# A helical minibinder against ribosomal protein uS10

The target is uS10, a protein of the small ribosomal subunit, from Mycoplasma. Its binding site spans a strand surface bearing Phe, Val and Ile side chains, a nearby helix and the adjoining loops. The binder has 78 residues and meets this site with two helices.

Target sequence: MAKVTIKVKAFEASLVDAAALKIVETAKAAGAKVSGPVPLPTKREVFTVLKSVHVNKKSREQFEIRTNKRLIKLAEVSAELMDKLQRLNLPSGVKVEVINK

Starting binder: SVIEKLKRLLRINIMTYRFLMQLRRELGSTPRIERERRKVIRAIRRIAGALERQSHSPEARRVVAEARRVLQEAEDDN

Predicted complex (target, then binder):
Amino acid sequence: MAKVTIKVKAFEASLVDAAALKIVETAKAAGAKVSGPVPLPTKREVFTVLKSVHVNKKSREQFEIRTNKRLIKLAEVSAELMDKLQRLNLPSGVKVEVINK
Amino acid sequence: SVIEKLKRLLRINIMTYRFLMQLRRELGSTPRIERERRKVIRAIRRIAGALERQSHSPEARRVVAEARRVLQEAEDDN
């Protein structure tokens, strides 16, 4: 049985958490022991957009782009689970790194 | 640019919505999935509105149209 570390990165917390949830539930269903997801430091970029078309009233709306990161450690990973993890249908905005150390 | 950032953010949220719907089909409706679904729907609506106000380019219109289809799909699912 292998031990595996998975790092998940995404630009939105909802996206990274959805991907992490899918990985965790998949691993639990396959009988693996799961640690995490543990949040890693988030990189933030803030930008402002004017809400109103009236130039005499300044109304501003702030948006953020965050690079969210999560770490998941799996133990007792079967060959079946490894195949399933490689075949997971994850959004293209999610980067997943599998580390076998 | 602000417009490129809005387009990128909207696409990310649309993809998150689709992923959550895949999870709901696979795992069933859970309080956590429904909470995240509502958050993403609110985000899509807010970002699409901002993008529509800021740009009328063909690309922006296409992403806004996709967002509007997602929002209609979400309403029909209720």

All structures and effects described here are computed, and none has been confirmed by experiment.

At the outset, the binder's first helix lays Lys5, Leu6 and Leu9 on the target's strands, around Phe47 and Phe63, while its Phe19 reaches target Ala18 and Pro91. The second helix contributes Arg46, Ile47, Ala50, Arg53 and Gln54. Each mutant carries one swap and is compared with the working design, the best one up to that point.

## The target helix at Ser14 and Asp17

With histidine in place of Glu36, on the binder's second helix, predicted binding is improved. The glutamate only grazes target Ser14, whereas histidine hydrogen-bonds to it and packs against both Ser14 and Asp17. Removing a negative charge near the acidic Asp17 plausibly helps. Elsewhere, binder Met15 gains contact with target Pro91, and binder Leu27 with target Leu21. This mutant becomes the working design.

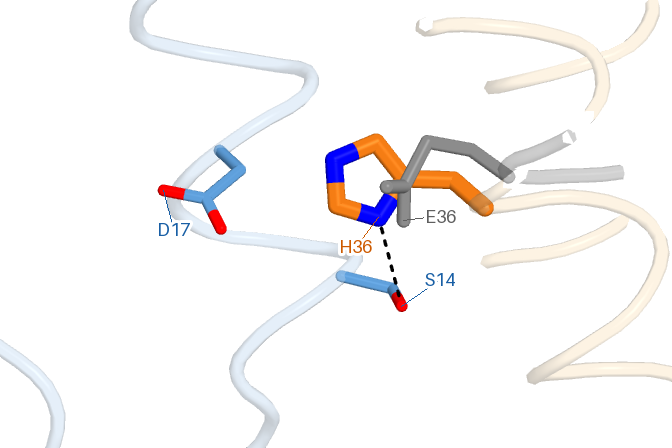
Histidine (orange, new) in place of binder Glu36 (gray, old), with target Ser14 and Asp17 in blue. Here and below, any dashes link polar atoms that lie close in one sampled model; only those that persist from model to model count as bonds in the text.

## The strand surface around Phe63

Tyrosine in place of Leu6, on the first helix, brings a large predicted loss. Leucine rests against target Phe47, Val49 and Phe63, and with tyrosine the binder has no reliable placement. A rigid ring with a polar tip probably fits this hydrophobic patch poorly, and Leu6 stays.

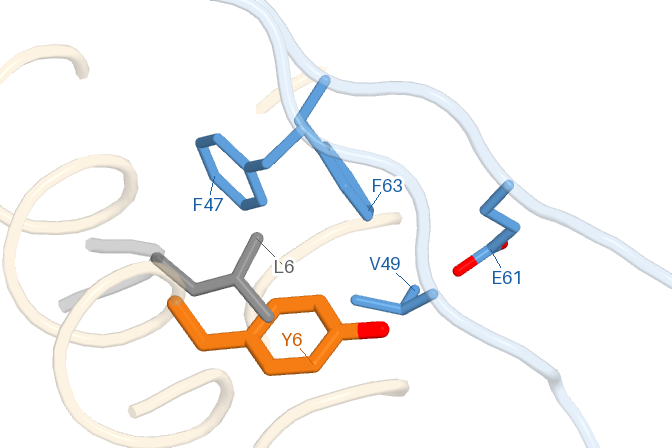
Tyrosine in place of binder Leu6, with target Phe47, Val49, Glu61 and Phe63.

One turn along, tyrosine in place of Leu9 comes out behind in the prediction. In the working design this leucine touches target Phe63, while the mutant's position on the target is uncertain. The ring may be too broad or stiff for the space, so the swap is dropped.

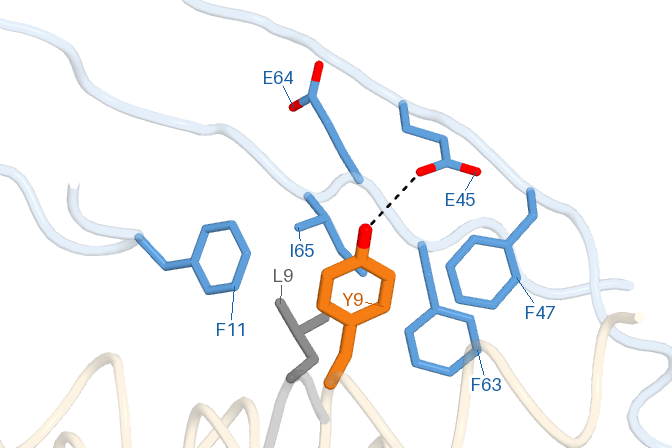
Tyrosine in place of binder Leu9, with target residues including Phe47, Phe63 and Ile65.

Proline in place of Arg46, on the second helix, sharply reduces predicted binding. Arginine packs against target Glu61 and Phe63, forms a salt bridge with Glu61 and hydrogen-bonds to the backbone of Gln62. The mutant yields no dependable complex. Proline cannot supply those polar bonds and also tends to disrupt helices, so either effect could be responsible. Arg46 is retained.

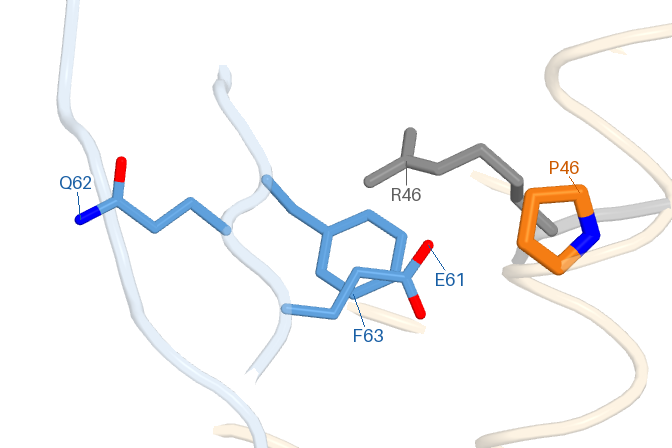
Proline in place of binder Arg46, with the mutant laid onto the earlier design's pose beside target Glu61, Gln62 and Phe63.

Alanine in place of Arg53 leaves predicted binding essentially unchanged. This arginine also pairs with target Glu61, besides touching Lys51 and hydrogen-bonding to its backbone. Alanine makes no lasting contact, though binder Val2 now meets target Val49 and binder Arg8 meets target Phe11. Either these contacts compensate or the arginine contributes little. With no gain, the working design keeps Arg53.

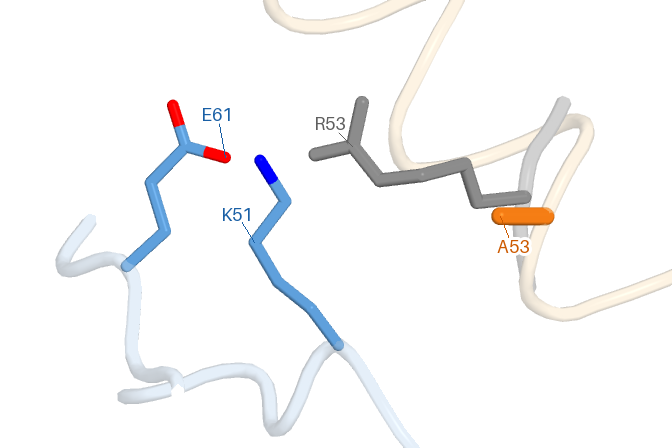
Alanine in place of binder Arg53, with target Lys51 and Glu61.

A mutant with tryptophan in place of Leu6 falls far behind in the prediction. Leucine's fit against target Phe47, Val49 and Phe63 again gives way to an uncertain placement. Both aromatic swaps suggest that there is little room for a large ring here, and leucine remains.

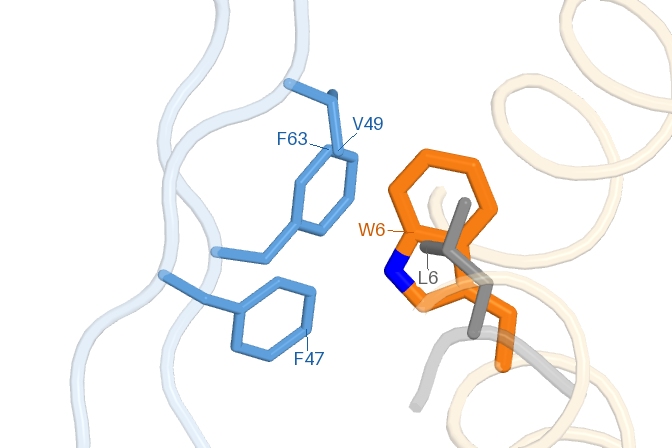
Tryptophan in place of binder Leu6, with target Phe47, Val49 and Phe63.

Methionine in place of Leu9 gives a large predicted gain. Where leucine reaches only target Phe63, methionine reaches Phe47, Phe63 and Ile65, and binder Asn13 also comes to rest against target Glu12. A slender, flexible hydrophobic chain can probably thread between these side chains in a way that neither branched leucine nor rigid tyrosine can. Met9 joins His36 in the working design.

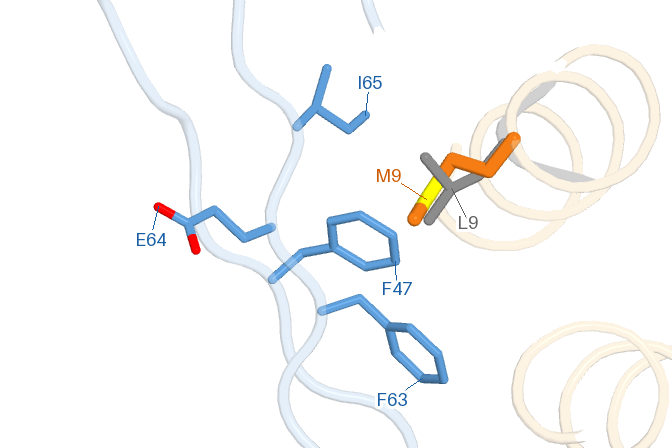
Methionine in place of binder Leu9, with target Phe47, Phe63, Glu64 and Ile65.

## The flanks at Leu21 and Phe47

Predicted binding drops steeply with glycine in place of Ile33, on the second helix. Isoleucine lies against target Leu21, and without it the model cannot place the binder with confidence. Glycine removes a hydrophobic contact and may also loosen the helix, two effects that this mutant cannot separate. Ile33 stays.

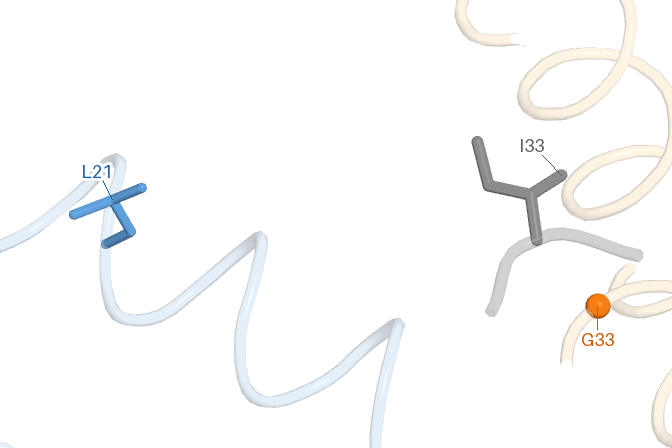
Glycine in place of binder Ile33, with target Leu21.

Glycine in place of Lys5, on the first helix, likewise produces a large predicted loss. Lysine does two jobs: its charged tip pairs with target Glu45, and its hydrocarbon stem lies against Phe47 and Ile65. Glycine can do neither and favors a helix less, which may explain why no well-defined complex emerges. The lysine is kept.

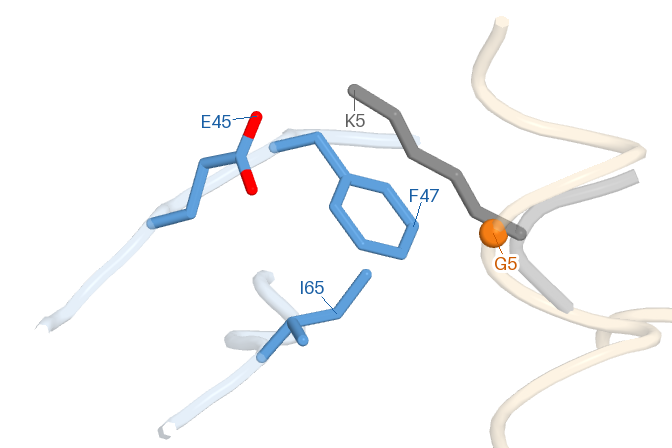
Glycine in place of binder Lys5, with target Glu45, Phe47 and Ile65.

Isoleucine in place of Val2 comes out about level in the prediction. Valine touches target Phe47 and Val49, while isoleucine touches only Phe47. The extra carbon seems to find nothing useful at the end of the helix, and the swap is not carried forward.

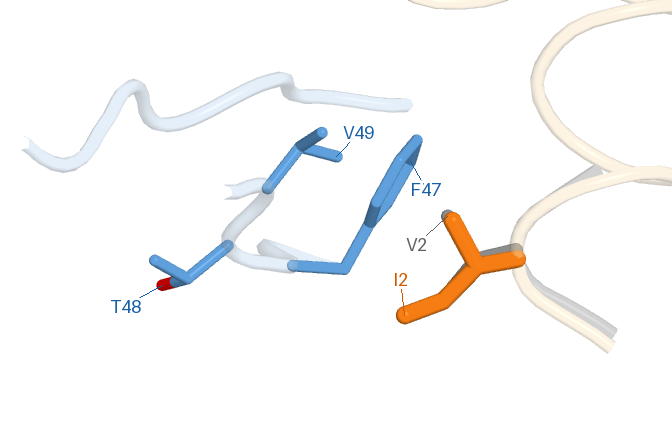
Isoleucine in place of binder Val2, with target Phe47, Thr48 and Val49.

## Asp17, Ser14 and the Glu12 loop

Leucine in place of His36 comes out ahead in the prediction. It gives up histidine's hydrogen bond to target Ser14 but still packs against Ser14 and Asp17. Uncharged bulk therefore seems to matter more than that bond, and leucine's strong preference for helices may also help. The working design now carries Met9 and Leu36.

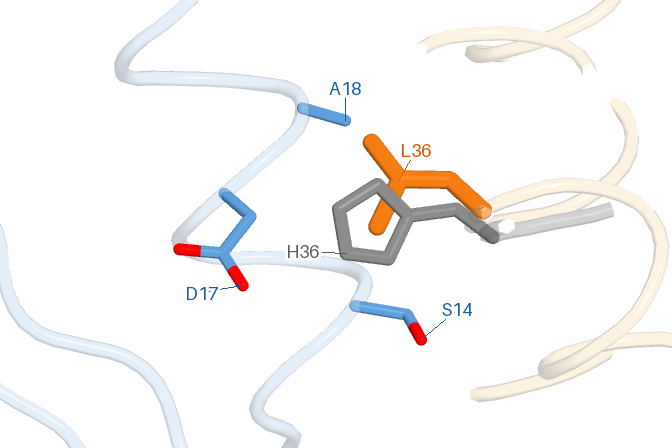
Leucine in place of binder His36, with target Ser14, Asp17 and Ala18.

With arginine in place of Lys39, one turn further on, predicted binding is greatly reduced. Lysine only brushes target Ser14. Arginine forms a salt bridge with target Asp17, but binder Leu36 loses its contact with Ser14. The bulkier group may disturb the neighboring packing, so an attractive charge pair need not be a net benefit. Lys39 remains.

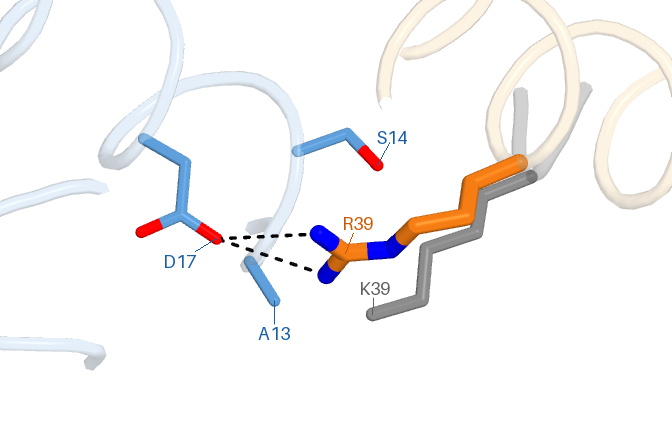
Arginine in place of binder Lys39, with target Ala13, Ser14 and Asp17.

Arginine in place of Asn13, on the first helix, makes little difference to predicted binding. Asparagine both touches and hydrogen-bonds to target Glu12. Arginine keeps the touch but loses the bond, and forms no salt bridge despite its opposite charge. The working design keeps asparagine.

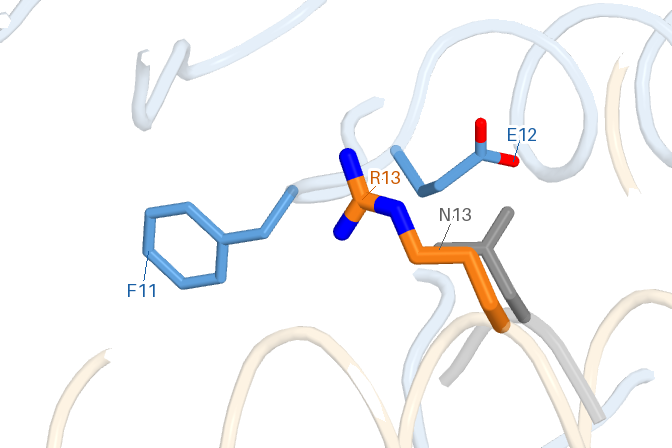
Arginine in place of binder Asn13, with target Phe11 and Glu12.

Glutamate in place of Leu36 restores the starting residue and causes a large predicted loss. It now hydrogen-bonds to target Ser14, but leucine's packing against Ser14 and Asp17 is gone. Across the three residues tried here, the bond does not track the outcome. Packing and the absence of a negative charge near Asp17 offer a better explanation, and Leu36 is retained.

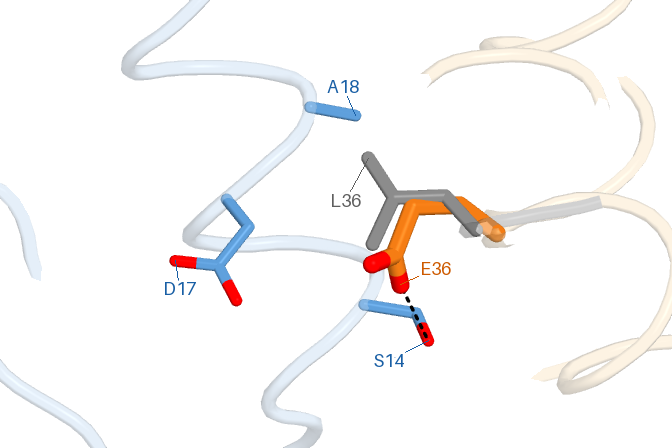
Glutamate in place of binder Leu36, with target Ser14, Asp17 and Ala18.

## The hydrophobic patch and the rim near Ser14

Asparagine in place of Leu6 puts the mutant far behind in the prediction. In the current working design, leucine contacts target Phe47 and Phe63. The mutant docks differently, with asparagine only skimming target Val53. Since asparagine is close to leucine in size but polar, this position appears to need hydrophobicity as well as the right shape. Leu6 stays.

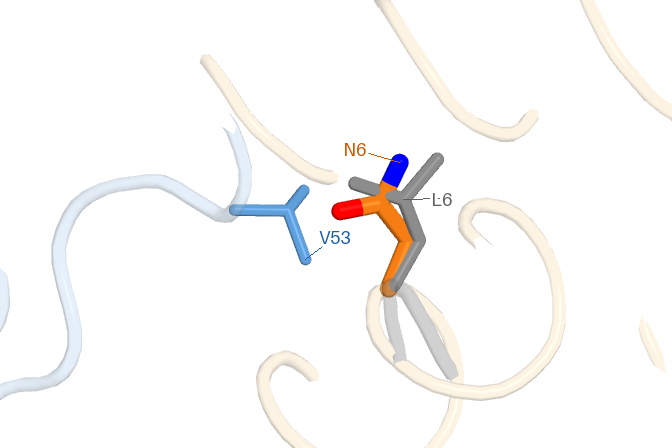
Asparagine in place of binder Leu6, with the old binder laid onto the new pose near target Val53.

Predicted binding is about the same with glutamine in place of Lys39. Lysine's faint contact with target Ser14 disappears, and glutamine makes no persistent one of its own. The positive charge thus seems dispensable, which suggests that arginine's cost comes from its shape or its pairing with Asp17. The swap is not adopted.

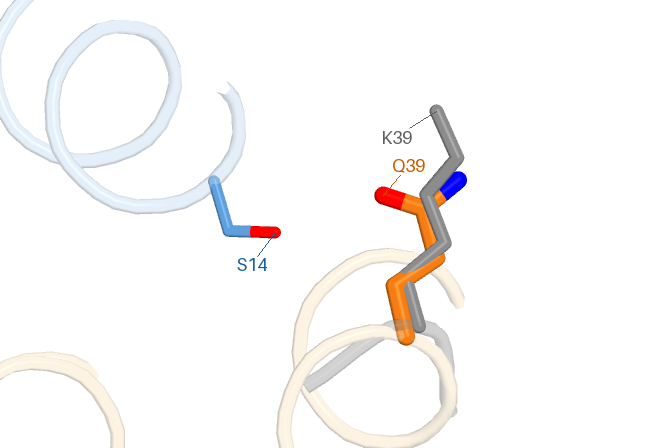
Glutamine in place of binder Lys39, with target Ser14.

Methionine in place of Ile12, on the first helix, yields neither a clear predicted gain nor a loss. Isoleucine lies against target Glu12, and methionine reaches Leu15 as well. The contacts do not explain why this added reach brings no benefit. Ile12 is kept.

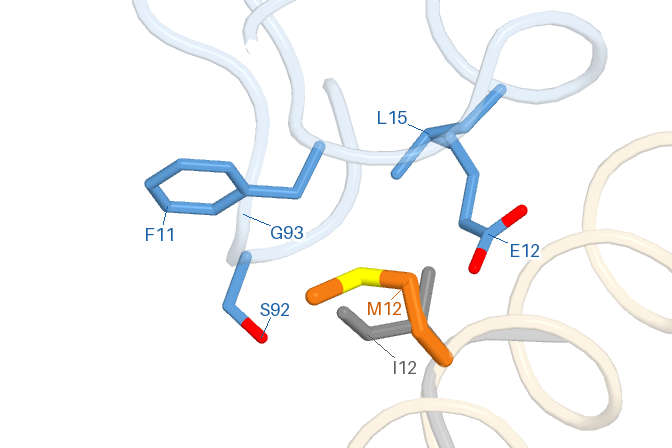
Methionine in place of binder Ile12, with target residues including Phe11, Glu12 and Leu15.

## What the target wants from a binder

The best design carries methionine in place of Leu9 and leucine in place of Glu36. Its predicted binding is greatly improved over the start, and its interface is modelled with confidence.

Final binder: SVIEKLKRMLRINIMTYRFLMQLRRELGSTPRIERLRRKVIRAIRRIAGALERQSHSPEARRVVAEARRVLQEAEDDN

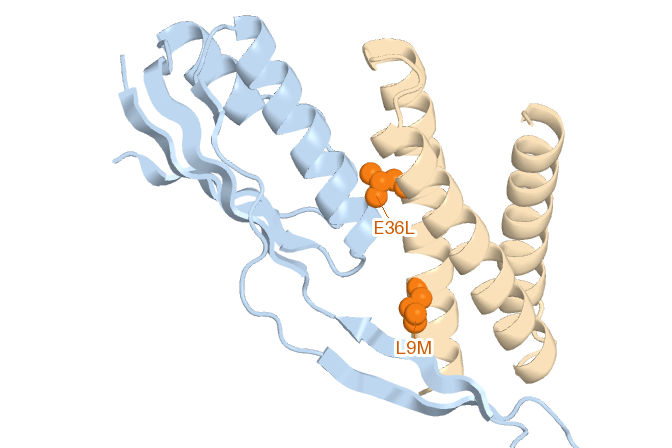
The final complex, with the target pale blue, the binder pale orange and the changed side chains, Met9 and Leu36, as orange spheres.

On the strands, the predictions favor nonaromatic hydrophobic side chains against target Phe47, Phe63 and Ile65: leucine at binder position 6 and flexible methionine at 9. Beside them, they favor keeping binder Lys5 and Arg46, which combine packing with salt bridges to target Glu45 and Glu61.

Along the target helix, they favor uncharged bulk at binder position 36, with leucine the best of those tried, and keeping Ile33 against target Leu21. Binder Phe19 also packs broadly between that helix and the Pro91 loop, although its contribution is untested. Binder positions 2, 12, 13 and 53 each tolerate the one swap tried, and position 39 accepts glutamine.

The predictions argue against large aromatic rings at binder positions 6 and 9, asparagine at 6, glutamate at 36 and arginine at 39, and against glycine at 5 or 33 and proline at 46. Overall, they favor well-fitted packing over an added hydrogen bond or salt bridge that comes at its expense.